Client: An asparagine in a target loop meets the backbone of this antibody Fv's CDR-L3. The target is bacterial small ribosomal subunit protein uS17.

Its sequence is: MRTKTGTITSNKMQKTIVISVQTYKRHPKYKKRYMVSKKFYAHSDDPTKFNIGDTITISETKPISKLKHWKVVT

The starting Fv is: VH: QVQLVQSGAEVKKPGSSVKVSCKASGYTFDVYVIHWVRQAPGQGLEWIGVIVTFDGQTAYNQKFKGRATITADKSTSTAYMELSSLRSEDTAVYYCARTTRDEYNEINAMGVWGQGTLVTVSS VL: QIQLTQSPSSLSASVGDRVTITCSASSSVDYIYWYQQKPGKAPKAWIYKTSNLMSGVPSRFSGSGSGTDYTLTISSLQPEDFATYYCQQNYGNHRTFGGGTKVEIK

What surrounds that asparagine?

Consultant: That is target N51. CDR-L3 also reaches nearby T48, I52 and D54, while VH covers strands bearing T7, T9, Q22 and T55. Binder residues carry a VH or VL label, numbered sequentially along each chain; unlabelled residues are the target's. All structures and binding effects here are computed predictions, not measurements.

Client: How does VH V52Y + VL D30Q+G92S fare?

Consultant: It is predicted to be strongly deleterious. VH V52 rests against T7, VL D30 grazes K49, and the VL G92 backbone hydrogen-bonds to T48 and N51. The candidate cannot be placed reliably. Tyrosine may crowd the strand, but no substitution is isolated.

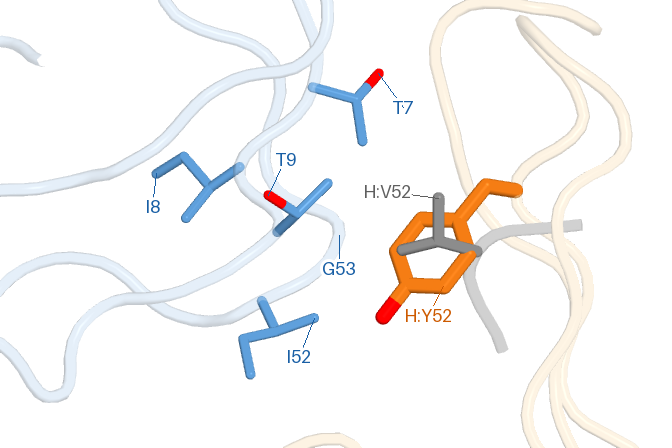
VH V52Y near T7, T9 and I52, with the old side chain gray, the new orange and target residues blue. Only one of the repeated predictions is pictured each time, with dashes for its possible hydrogen bonds; some don't hold up in repeat predictions, and the text doesn't count them.

Client: What about VH F54V?

Consultant: Predicted binding is improved, and this becomes the working design. Phenylalanine lies across T7, T9, S20 and Q22, whereas valine only brushes S20, Q22 and S37. The VL Y91 backbone gains a hydrogen bond to N51. Perhaps a smaller group on this polar patch lets the Fv seat better.

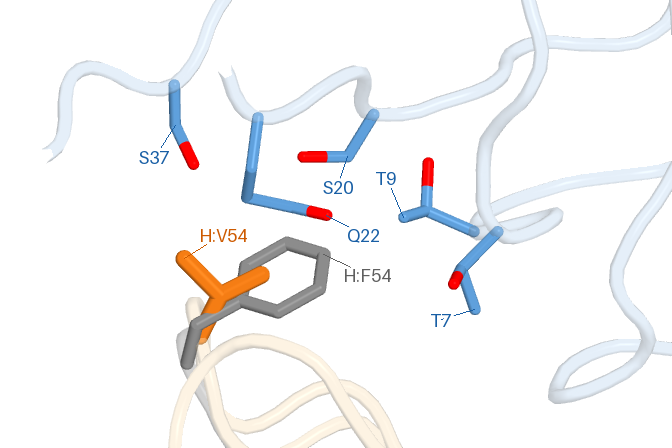
VH F54V beside T7, T9, S20 and Q22.

Client: And VH T28V + VL R95N?

Consultant: That pair is predicted to destabilize the complex severely. It removes the VH T28 hydroxyl that bonds to Y24, and the arginine that pairs with D54 and bonds to the I52 backbone. Either loss could matter; no dependable structure emerges.

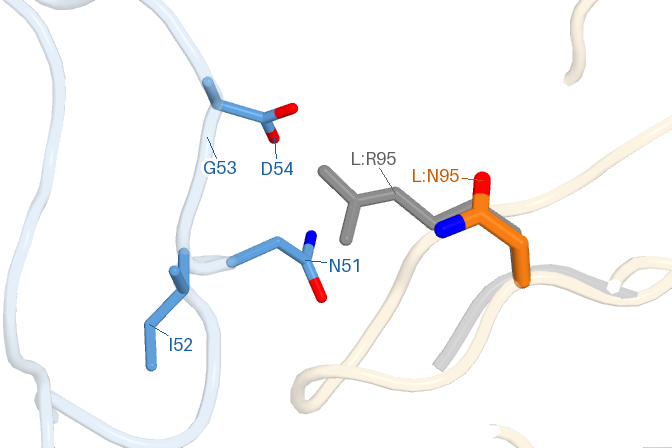
VL R95N beside N51, I52 and D54.

Client: What does VH E106P + VL G92W do?

Consultant: It is predicted to be beneficial, and both substitutions join the working design. Proline gives up glutamate's hydrogen bonds to target T57 but stays against T55 and I56. Tryptophan keeps the backbone bonds to T48 and N51 and adds packing against T48. A stiffer CDR-H3, extra buried surface, or both may be responsible.

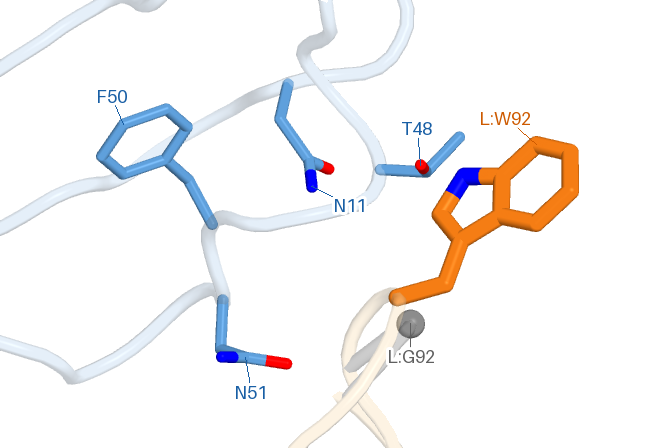
VL G92W near N11, T48 and N51.

Client: How about VH V52L+R101L + VL R95Y?

Consultant: Predicted binding is sharply reduced, with no credible docking arrangement. In the working design, VH V52 touches T7 and VH R101 skims T5 and T55. Tyrosine cannot reproduce the VL R95 salt bridge to D54, a plausible but unproven cause.

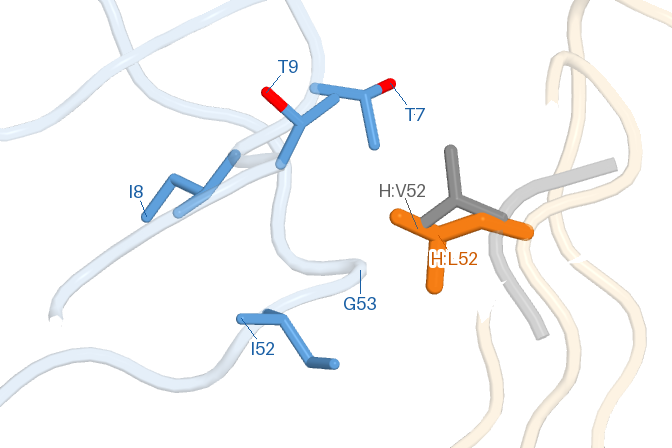
VH V52L near T7, T9 and I52.

Client: And VH P106D alone?

Consultant: It is predicted to be deleterious. Aspartate recovers hydrogen bonds to target T57 but loses proline's packing against T55 and I56, and VL N93 lets go of the I52 backbone. Nonpolar contact seems worth more here than polar bonds, which must compete with water.

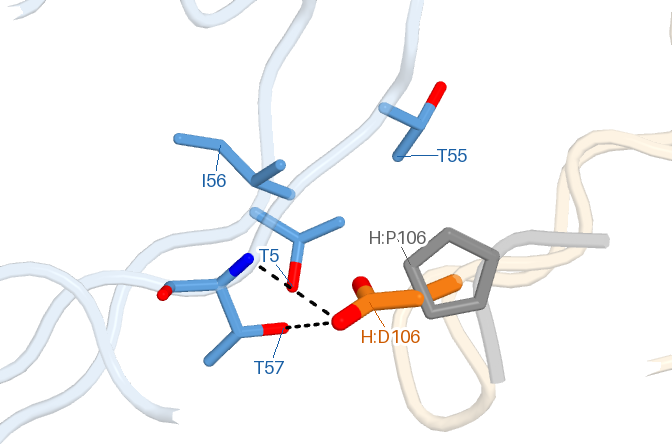
VH P106D beside target T55, I56 and T57.

Client: What happens with VL R95H?

Consultant: Predicted binding is reduced. Histidine, shorter and mostly uncharged, only just reaches N51 and D54. The salt bridge and the I52 backbone bond disappear, as does VH A59 packing against I52. This single substitution suggests that arginine's reach and charge matter.

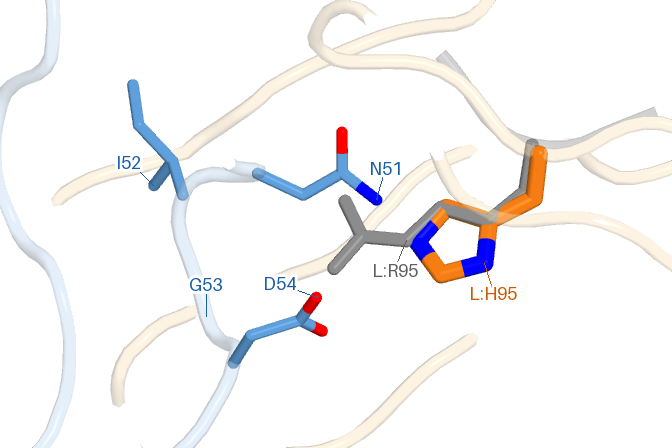
VL R95H near N51, I52 and D54.

Client: Consider VH V31H+N108S + VL Y91N.

Consultant: This candidate is predicted to be highly damaging. Histidine engages Q22 and Y24 more closely than valine, hydrogen-bonding to Y24. However, serine loses packing against T55 while keeping the bond to its backbone, and VL N91 loses tyrosine's T48 contact and the backbone bond to N51. The losses may outweigh the gain.

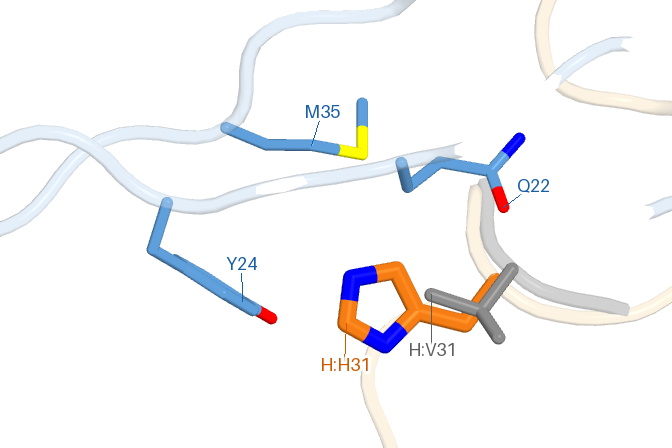
VH V31H beside Q22, Y24 and M35.

Client: What of VH V54L + VL N90D+N93P?

Consultant: It is predicted to destabilize the complex greatly, leaving its geometry unresolved. Proline cannot make the side-chain hydrogen bonds of VL N93 to N11 and the I52 backbone. The other positions have only light contacts beforehand, though aspartate could repel D54 and leucine adds bulk near Q22.

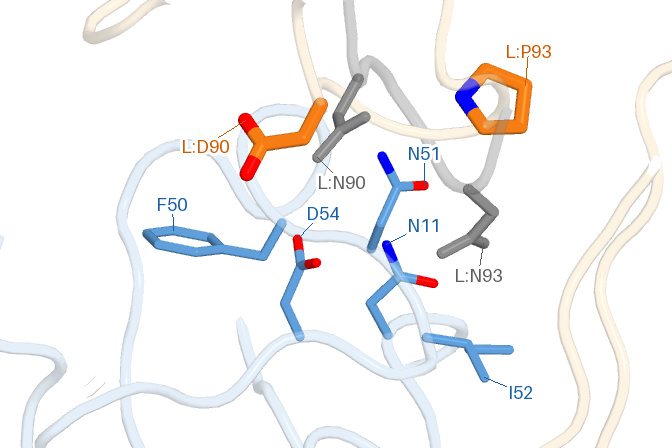
VL N90D+N93P near N11, N51, I52 and D54.

Client: And VH V31Y+V52L + VL W92R?

Consultant: Together they are predicted to be neutral, so the working design stays. Tyrosine settles against Q22 and M35, leucine extends from T7 to T9, I52 and G53, and arginine forms a salt bridge with D46. Possibly offsetting this, the VL 92 backbone bond to N51 goes, along with VH A59 packing and VL N93 hydrogen bonding at I52.

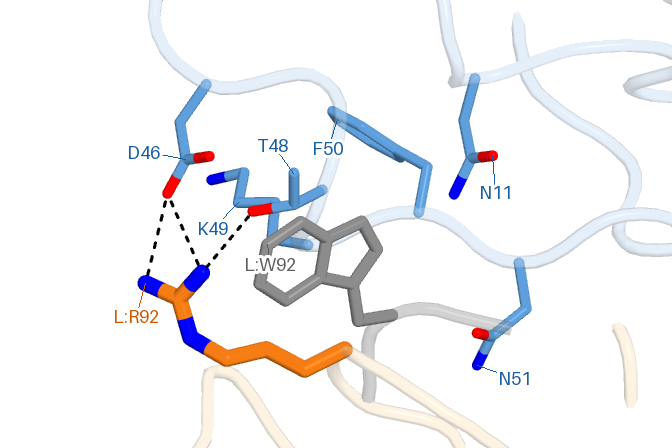
VL W92R beside D46, T48 and K49.

Client: How does VH R101I+N108T + VL Y91T compare?

Consultant: Predicted binding is much reduced. Isoleucine, like the arginine before it, makes little contact. VH T108 still lies against D54 and T55 but lacks asparagine's bond to the T55 backbone, while VL T91 loses the T48 packing and N51 bond. Those lost anchors may explain the drop, despite a new salt bridge from VH D55 to K39.

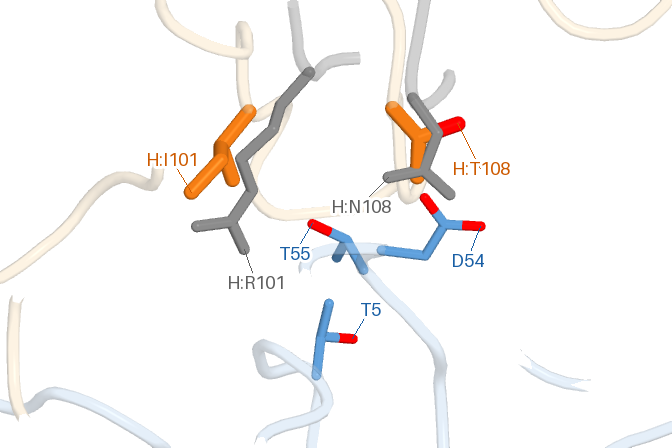
VH R101I+N108T near T5, D54 and T55.

Client: What about VH T28F+V31Y + VL N93M?

Consultant: The combination is predicted to be damaging. Both rings lean on Y24, but threonine's hydrogen bond to it is gone. Methionine touches T48 instead of bonding to N11 and I52, and VL D30 loses a salt bridge with K49. Hydrophobic contact apparently fails to repay these polar losses.

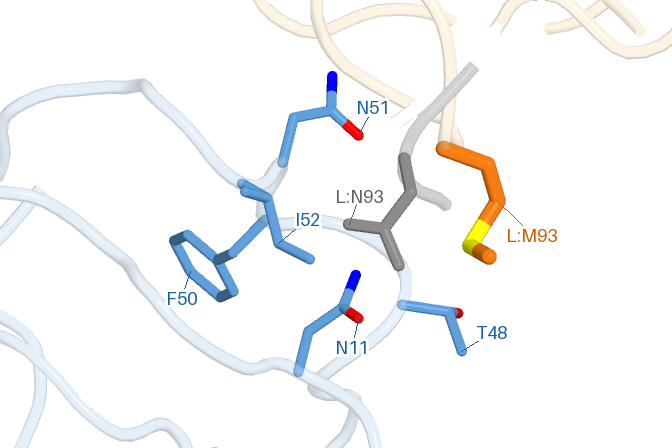
VL N93M beside N11, T48 and I52.

Client: And VH D30T+Q57T + VL H94T?

Consultant: This set is predicted to be advantageous and enters the working design. VH T30 exchanges aspartate's M35 contact for backbone and side-chain hydrogen bonds to Q22. VH T57 still meets T9, and VL T94 remains marginal at N51. VH V54 and VH R101 also close in on Q22 and T55, respectively. The Q22 bonds are an attractive explanation, but the credit cannot be divided.

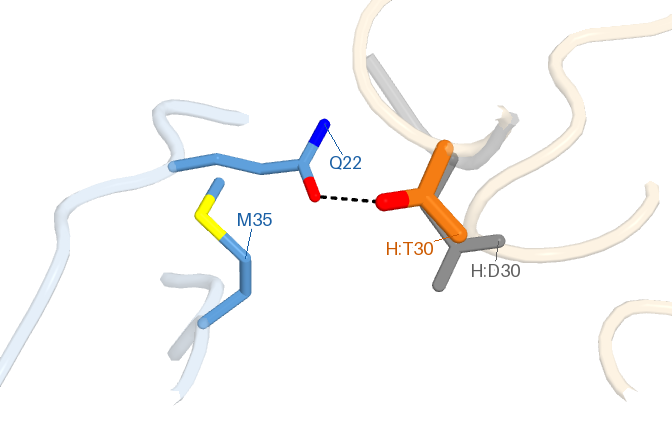
VH D30T near Q22 and M35.

Client: What does VH N108H + VL N93S give?

Consultant: It is predicted to be deleterious. Histidine keeps the T55 backbone bond but loses packing there. Serine retains bonds to N11 and N51, yet trades I52 for T48. The VH T28 bond to Y24 also goes, so the fit may loosen more widely.

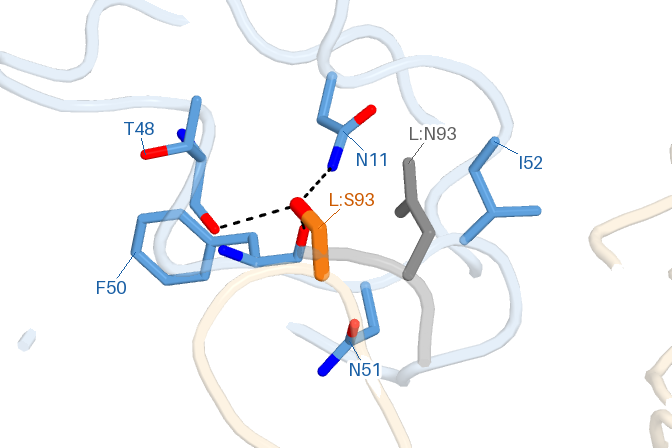
VL N93S near N11, T48, N51 and I52.

Client: How about VH V50W?

Consultant: Predicted binding is drastically reduced. Valine sits just within reach of I52, and with tryptophan no trustworthy complex is modelled. The space there is probably too small for an indole ring.

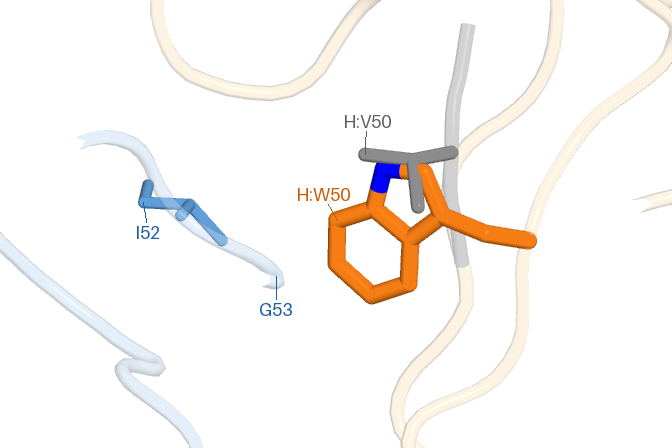
VH V50W beside I52 and G53.

Client: And VH V33Y + VL N90G+R95E?

Consultant: It is predicted to be severely damaging, and its placement is uncertain. VH V33 fits against G53, where tyrosine may clash. Glycine removes the VL N90 hydrogen bond to D54, and glutamate replaces that aspartate's positive partner with a like charge. Any of these could contribute.

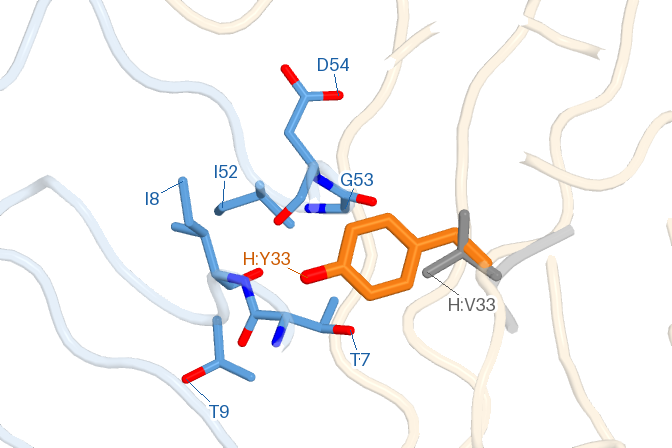
VH V33Y, overlaid on the working design's pose, near I52, G53 and D54.

Client: Which design comes out best overall?

Consultant: The one carrying VH D30T+F54V+Q57T+E106P + VL G92W+H94T. Its predicted binding is greatly improved over the start, with moderate confidence in the modelled interface.

Its sequence is: VH: QVQLVQSGAEVKKPGSSVKVSCKASGYTFTVYVIHWVRQAPGQGLEWIGVIVTVDGTTAYNQKFKGRATITADKSTSTAYMELSSLRSEDTAVYYCARTTRDEYNPINAMGVWGQGTLVTVSS VL: QIQLTQSPSSLSASVGDRVTITCSASSSVDYIYWYQQKPGKAPKAWIYKTSNLMSGVPSRFSGSGSGTDYTLTISSLQPEDFATYYCQQNYWNTRTFGGGTKVEIK

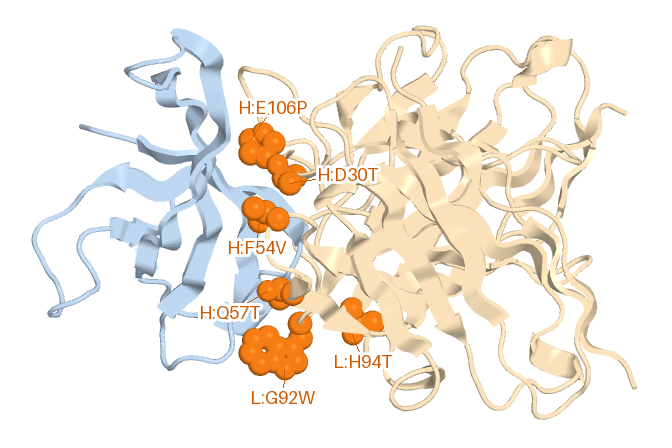
The whole final complex, target pale blue and binder pale orange, with side chains that differ from the start as orange spheres.

Client: So what does this target want from a binder?

Consultant: The predictions favor a polar CDR-L3 grip: backbone bonds to N51, asparagine at VL 93 for N11 and I52, and a long, positive arginine at VL 95 for D54. Beside it, they favor tryptophan at VL 92 against T48, proline at VH 106 against T55 and I56, and asparagine at VH 108 for the T55 backbone. Threonines at VH 28 and VH 30 suit Y24 and Q22, with compact valine at VH 54.

They disfavor large rings at VH 50 and VH 54, possibly also at VH 33 and VH 52, as well as aspartate at VH 106 and replacing VL R95 or VL N93. Only VH 50, VH 54, VH 106 and VL 95 are changed singly, so the other preferences are more tentative.